# Side-chain changes in a minibinder against a Chitiniphilus thioesterase

The target is a thioesterase from Chitiniphilus, or possibly one domain of it.

Target sequence: MPRIKIEPPAHVEYSVTLQVRASDLNYGGHLANHALLTLLQEARLGWLASHGLSETGADGHPGIILGDLAVCFASEAFLGEQLAIDVGVAEYTRVAVALRYAVREVATARLVATASTSCVFFDYHSRKVVPVPQSLKSTQSSGTSAASR

Starting binder sequence: GKSASLTAKLEELLEGDDFYYLLNIEAEKDEDGNVMIEIEIFEFDNKGEQKSPGALFIFRDFDKAEKFLKELFKDQDEEDKEALKKFLEKIRR

Predicted complex (target, then binder):
Amino acid sequence: MPRIKIEPPAHVEYSVTLQVRASDLNYGGHLANHALLTLLQEARLGWLASHGLSETGADGHPGIILGDLAVCFASEAFLGEQLAIDVGVAEYTRVAVALRYAVREVATARLVATASTSCVFFDYHSRKVVPVPQSLKSTQSSGTSAASR
Amino acid sequence: GKSASLTAKLEELLEGDDFYYLLNIEAEKDEDGNVMIEIEIFEFDNKGEQKSPGALFIFRDFDKAEKFLKELFKDQDEEDKEALKKFLEKIRR
């Protein structure tokens, strides 16, 4: 049986820092596992917004449906800690993007978690799965320096 | 969302080379046949110390969940494999 591991993003495309709040804690005083999912959602929303997109979509742009999710927890996080969440694209398909995440405590660089989500592009008005917006794929194929984008 | 028309649970201890996993598997299936399978995984080392907080998987595609779980169980004993088989059969139909 292989060990379960999720690699950090190979290329960080978006980053945000979020603080662990009292409402994020479990009864043991640590960041709750499901509260981490909410922090990942905030990071995903920021990545989408950096491309003019949103989860619910708008005229001319699809939204997304969150498909599969995976999280490997590497360490605990505690009240008041600042968590840097790096987001990158692992893969595009015709209709979906696989995102990878790395969560680190800012002061120490301690790895808190790695994660992966699949996001299927969806038009909520027509209720149909749609192709990945071309603007996202153009950004990824912008030559030798996607970072110069 | 929708009220679940089916729920199922499975708890298993899986053995690796130098570690163990405790799996808590919960599945829900709604009236339209949409599934959600949540897998919590807690890792213990050979000294019996729990690594915290483990791993969490949420699948909304039955075939992907089945493939993942069959890979985890592939080297386990027949009792564990039979428990998985019964769990998956309950969710599929």
């Amino acid at each position: 049986m292989p060990r379960i591991k999720i690699e950090p993003p190979a290329h960080v495309e978006y980053s945000v820092t979020l603080q662990v709040r009292a409402s994020d804690l479990n009864y043991g005083g640590h960041l709750a596992n499901h509260a981490l999912l909410t922090l990942l959602q905030e990071a995903r929303l920021g990545w989408l917004a950096s491309h003019g997109l949103s989860e619910t979509g708008a005229d001319g742009h699809p939204g997304i449906i969150l498909g599969d999710l995976a999280v490997c927890f590497a360490s605990e996080a505690f009240l008041g800690e600042q968590l840097a969440i790096d987001v990158g694209v692992a893969e595009y398909t015709r209709v979906a993007v696989a995102l990878r995440y790395a969560v680190r405590e800012v002061a120490t660089a301690r790895l808190v978690a790695t994660a992966s989500t699949s996001c299927v592009f969806f038009d909520y008005h027509s209720r149909k799965v749609v192709p990945v917006p071309q603007s996202l794929k153009s950004t990824q194929s912008s030559g030798t320096s996607a970072a110069s984008r | 969302g929708k009220s679940a028309s089916l729920t199922a649970k499975l708890e298993e201890l899986l053995e690796g080379d130098d570690f163990y996993y405790l799996l808590n598997i919960e599945a829900e299936k709604d009236e339209d046949g949409n599934v959600m399978i949540e897998i919590e995984i807690f890792e213990f080392d050979n000294k019996g110390e729990q690594k915290s907080p483990g791993a969490l998987f949420i699948f909304r595609d039955f075939d992907k969940a089945e493939k993942f779980l069959k890979e985890l169980f592939k080297d386990q004993d027949e009792e564990d494999k039979e428990a998985l088989k019964k769990f998956l059969e309950k969710i599929r139909r």

All structures and binding effects described here are computed, and none has been measured.

## I58->V

Binder I58, in strand 4, rests against target L69 and pairs with it through a backbone hydrogen bond. Shortening it to valine leaves the modelled interface about as good, and the starting design remains the template. V58 keeps both interactions, which suggests that either of these strand-favoring side chains fits.

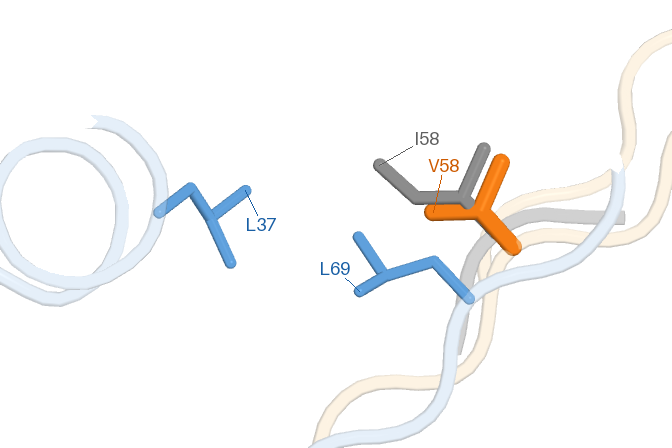
I58->V beside target L37 and L69, with the old side chain gray, the new one orange and target residues blue. Throughout, dashed lines are the polar contacts of just the one model drawn; only those that persist from model to model count as bonds in the text.

## D61->F

The binder's loop residue D61 only grazes target D68. With phenylalanine here the modelled interface improves, and this candidate becomes the template. The ring lies against target G67 and V120. It probably helps by covering nonpolar surface while removing a negative charge from beside D68.

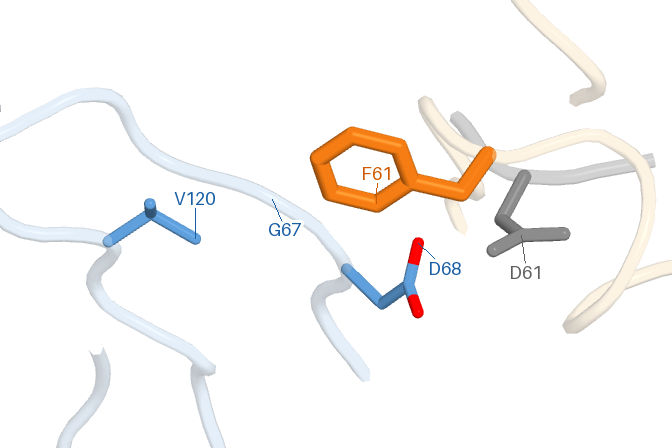
D61->F with target G67, D68 and V120.

## Y21->L

In binder strand 2, Y21 contacts target M1 and I4 and hydrogen-bonds to the I4 backbone. Leucine is predicted to be harmful, so the template stands. L21 makes no lasting contact with the target, apparently lacking both the reach and the hydrogen-bonding group needed to hold its N-terminal segment.

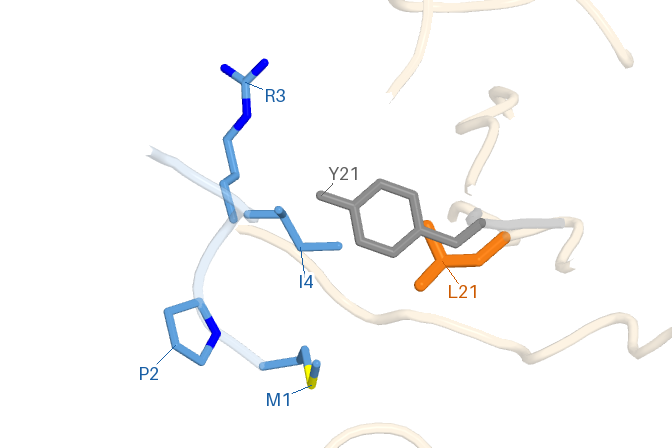
Y21->L with target M1, P2, R3 and I4.

## E43->W/L56->F/F57->L

Binder E43, in strand 3, forms a salt bridge with target R3. In strand 4, L56 touches target H34 and L37 and pairs with the V71 backbone, while F57 covers target I4 and A70.

The candidate scores far below the template and is dropped. W43 meets target P2 instead of R3, F56 loses H34, and L57 keeps its partners. The missing charge pair is a plausible cause, though altered packing along the strand may also contribute.

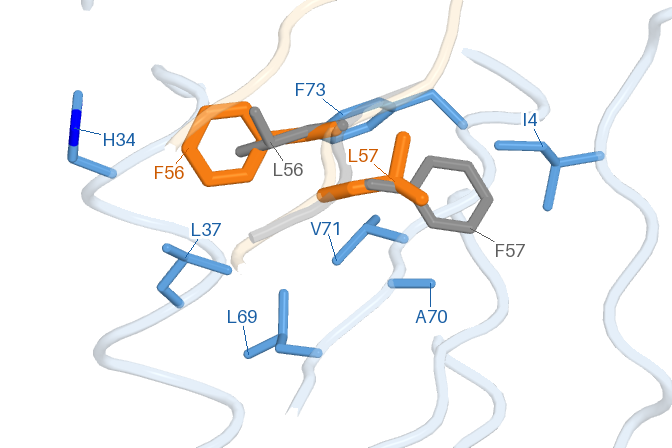
L56->F/F57->L with target I4, H34, L37, L69, A70, V71 and F73.

## L14->A/L56->Q

Binder L14, in a loop, brushes target M1, and L56 sits against target H34 and L37. Together these changes are expected to hurt, and neither is kept. A14 has no steady partner, and Q56 retains only the backbone bond to target V71. A polar amide seems a poor substitute for leucine beside L37, although its effect is not isolated.

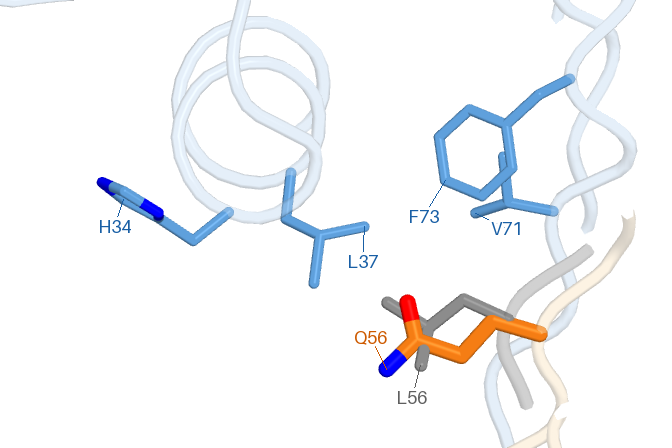
L56->Q with target H34, L37, V71 and F73.

## F19->Y/Y21->F/F57->L

Binder F19, in strand 2, lies against target M1 and R3. Nearby Y21 holds target M1 and I4, and F57 covers I4 and A70.

The modelled interface deteriorates, leaving the template in place. Y19 disengages, F21 keeps only M1, and L57 touches the same residues as before. The strand 2 changes look the likelier cause, since F21 lacks the hydroxyl that can bond to the target backbone.

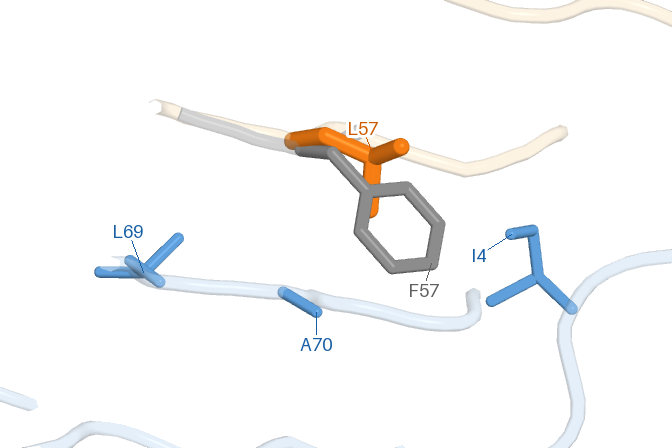
F57->L with target I4, L69 and A70.

## E15->L/D17->S/L56->I

In a binder loop, E15 skims target M1 and D17 hydrogen-bonds to its backbone, while strand residue L56 contacts target H34 and L37. This combination scores below the template and is set aside.

Neither L15 nor S17 holds the target. I56 keeps its backbone pairing but shifts its packing to target N33 and F73. Branching closer to the backbone may suit this spot less well, or the lost loop bond may be responsible.

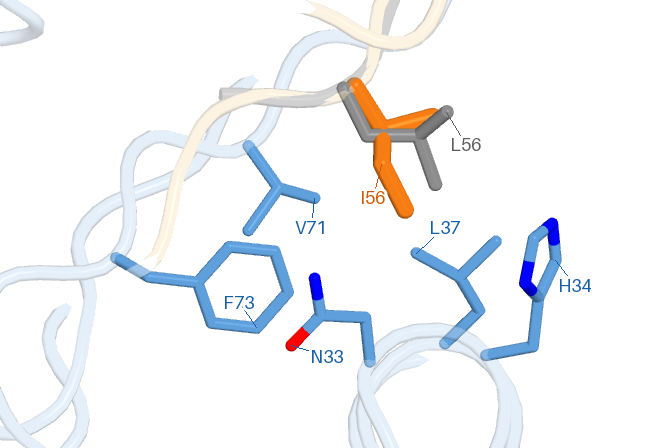
L56->I with target N33, H34, L37, V71 and F73.

## D17->W/Y21->W

Binder D17 and Y21 hydrogen-bond to the target backbone at M1 and I4, respectively. Two tryptophans are predicted to be harmful, and the template is retained. W17 finds no stable partner, while W21 still touches M1 and I4 but makes no hydrogen bond. Added bulk apparently cannot replace well-placed polar groups.

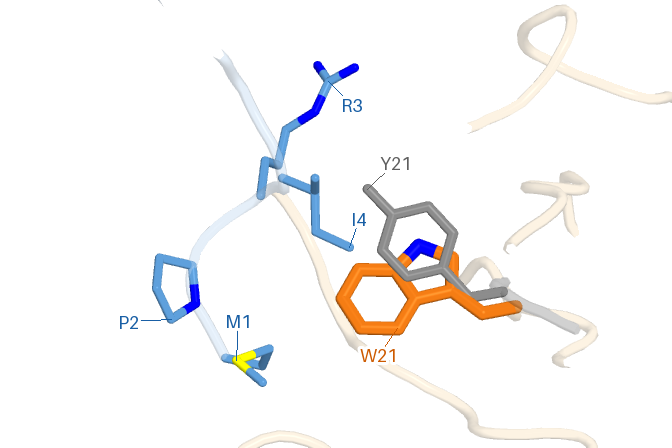
Y21->W with target M1, P2, R3 and I4.

## L56->M/F59->M/L72->A

Binder L56 contacts target H34 and L37, its strand neighbor F59 leans on target D68, and L72 in helix 1 touches target M1 and I4. The candidate scores far below the template and goes no further.

It cannot be placed reliably on the target, so its contacts offer no explanation. Flexible methionines and a small alanine could loosen the interface, the binder's own core, or both.

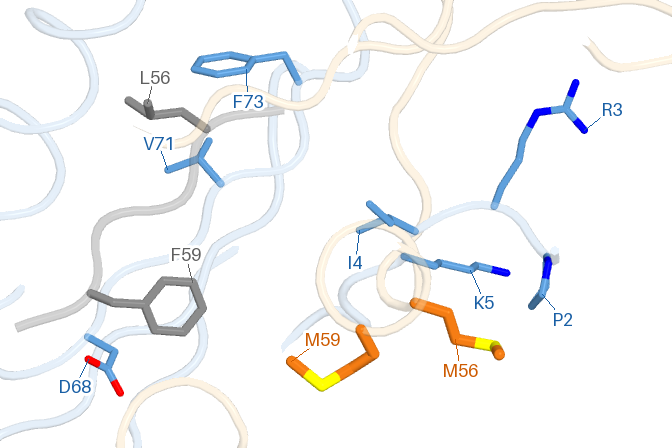
L56->M/F59->M laid onto the earlier design's pose, with target P2, R3, I4, K5, D68, V71 and F73.

## E40->R/I58->A/Q76->T

Binder E40, in strand 3, and Q76, in a loop, make only glancing contact with target H34 and M1, respectively. I58 pairs with and rests on target L69. The set is expected to hurt and is not adopted.

R40 and T76 have no steady target contact, while A58 preserves both interactions with L69. Alanine buries less surface and favors strands less than isoleucine or valine, but the contacts do not settle the cause.

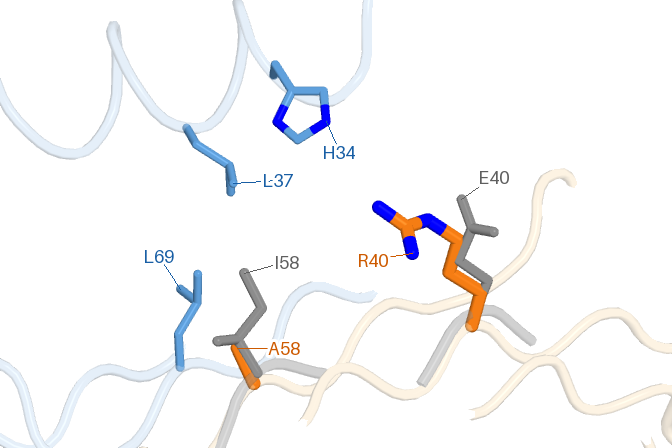
I58->A/E40->R with target H34, L37 and L69.

## P53->L/R60->N/K90->E

At the start of binder strand 4, P53 touches target F73 and S75. Just beyond its other end, R60 contacts target G67 and hydrogen-bonds through its backbone to D68. K90, in helix 2, has no regular target partner.

The modelled interface improves, and all three changes enter the template. L53 adds contact with target A74, N60 hydrogen-bonds to the backbones of target L66 and G67, and E90 stays out of contact. Replacing proline also frees a backbone NH. The strand may be better secured at both ends, though no single change can take the credit.

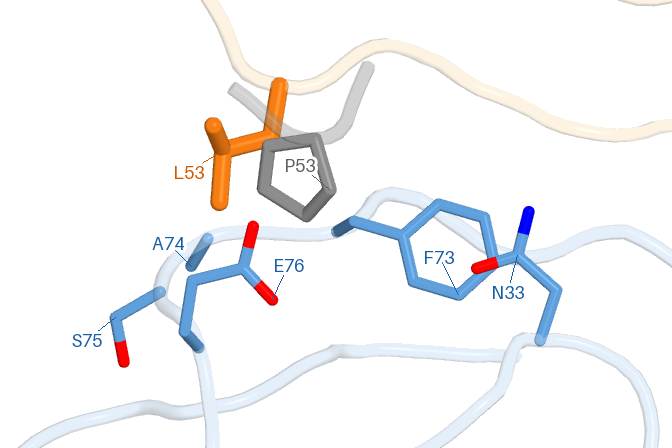
P53->L with target N33, F73, A74, S75 and E76.

## S52->N/A55->F

Binder loop residue S52 has no steady contact in this template, and A55 in strand 4 touches only target C72. The pair is predicted to be helpful and is carried forward as the new template.

N52 now meets C72, while F55 spans target I4, I6 and C72. The ring seems to fill a hydrophobic space between the target's strand and its N-terminal segment, though N52 may share in the gain.

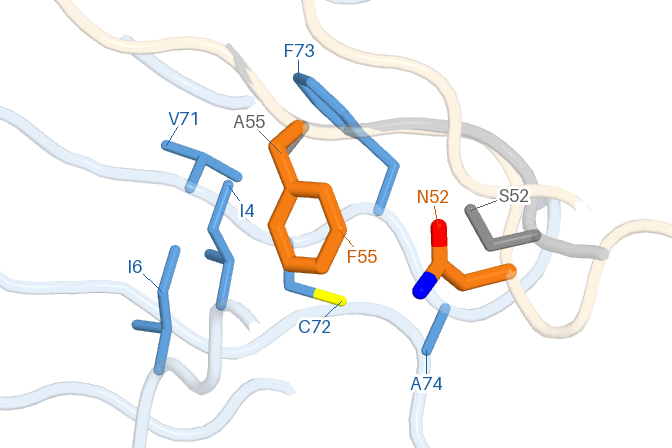
A55->F/S52->N with target I4, I6, V71, C72, F73 and A74.

## F55->E/F61->D

Binder F55 covers target I4, I6 and C72, and F61 lies on target G67. With acidic residues at both positions the modelled interface deteriorates sharply, and the template keeps its rings.

E55 retains only C72, and D61 loses hold of the target. Returning to D61 undoes an earlier predicted gain, and a charge beside the target's isoleucines probably adds to the cost.

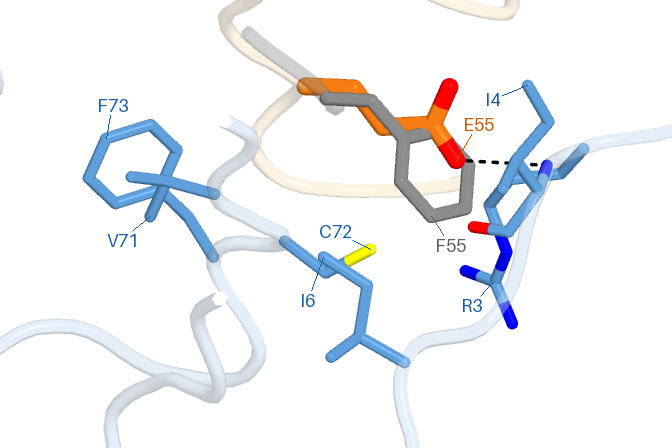
F55->E with target R3, I4, I6, V71, C72 and F73.

## F68->L

Binder F68, in helix 1, is at the edge of contact with target I4. Leucine is predicted to be harmless but brings no clear gain, so the template is unchanged. L68 makes no steady target contact, suggesting that the ring contributes little directly to the interface.

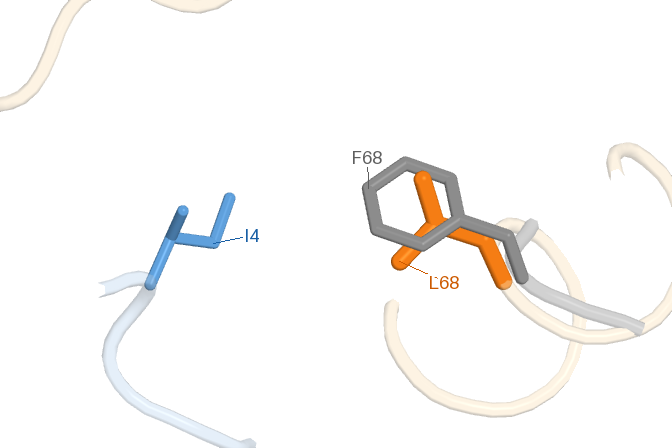
F68->L with target I4.

## F19->W/Y21->F/I58->V

Binder F19 contacts target M1 and R3, Y21 holds M1 and I4, and I58 pairs with target L69. This candidate scores below the template and is discarded.

W19 loses its partners, F21 merely brushes I4, and V58 behaves like isoleucine. Since I58->V alone is neutral in the starting design, the loss probably comes from the aromatic changes.

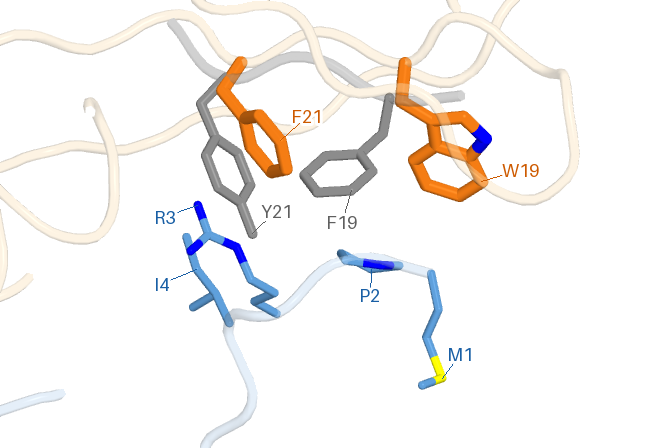
Y21->F/F19->W with target M1, P2, R3 and I4.

## L56->R/F59->N/L72->F

Here binder L56 touches target L37 and F73, F59 leans on target D68, and L72 contacts target P2 and I4. These changes are expected to hurt badly, and none is kept.

No trustworthy binding arrangement emerges, so the reason is uncertain. Polar side chains in hydrophobic strand positions and a bulkier helix residue could each disturb the packing.

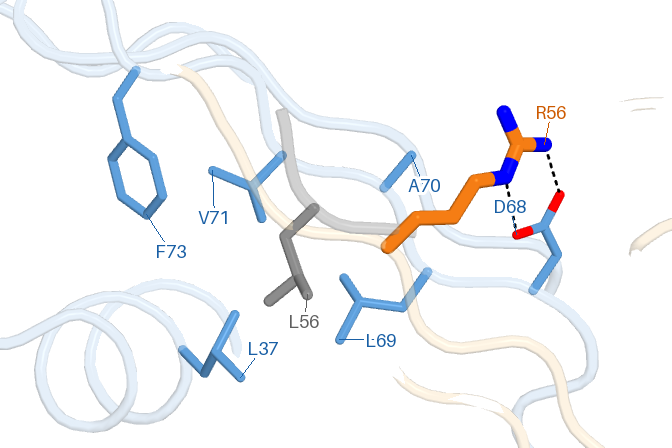
L56->R with target L37, D68, L69, A70, V71 and F73.

## What the target asks of a binder

The best design carries S52->N/P53->L/A55->F/R60->N/D61->F/K90->E. It scores far above the starting design, and its interface is predicted with confidence.

Final binder sequence: GKSASLTAKLEELLEGDDFYYLLNIEAEKDEDGNVMIEIEIFEFDNKGEQKNLGFLFIFNFFDKAEKFLKELFKDQDEEDKEALKKFLEEIRR

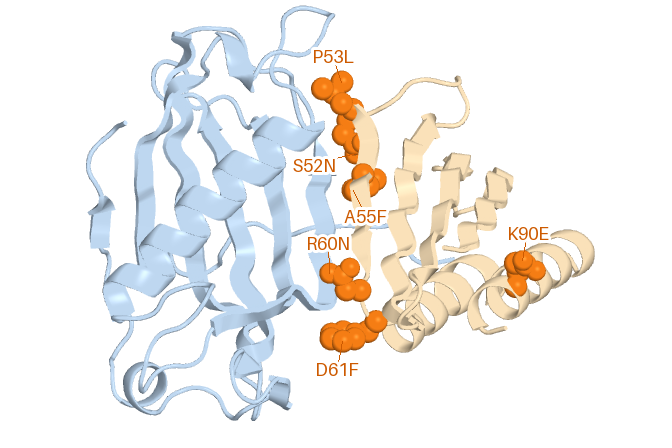
The whole final complex, with the target pale blue, the binder pale orange and side chains that differ from the start as orange spheres.

The predictions favor a binder strand that pairs with the target backbone at L69, V71 and F73, with N60 extending the hydrogen bonding to target L66 and G67. Along it they favor hydrophobic side chains: L53 by target F73 to E76, F55 over I4, I6 and C72, L56 against L37 and F73, and F57 over I4 and A70. Binder position 58 accepts isoleucine or valine. The clearest single gain is an aromatic ring at binder position 61, over target G67.

For the target's N-terminal segment, the models prefer binder F19 and Y21, with the tyrosine bonded to the I4 backbone. Binder L72 supplies nonpolar packing there, and acidic D17 and E43 pair with target R3.

The predictions argue against acidic residues at binder positions 55 and 61, and against replacing Y21. Every candidate that alters binder F19, L56 or F57 also scores lower, and those altering L56, F59 and L72 together lose a dependable pose. Those changes all come in combinations, so their individual costs remain uncertain.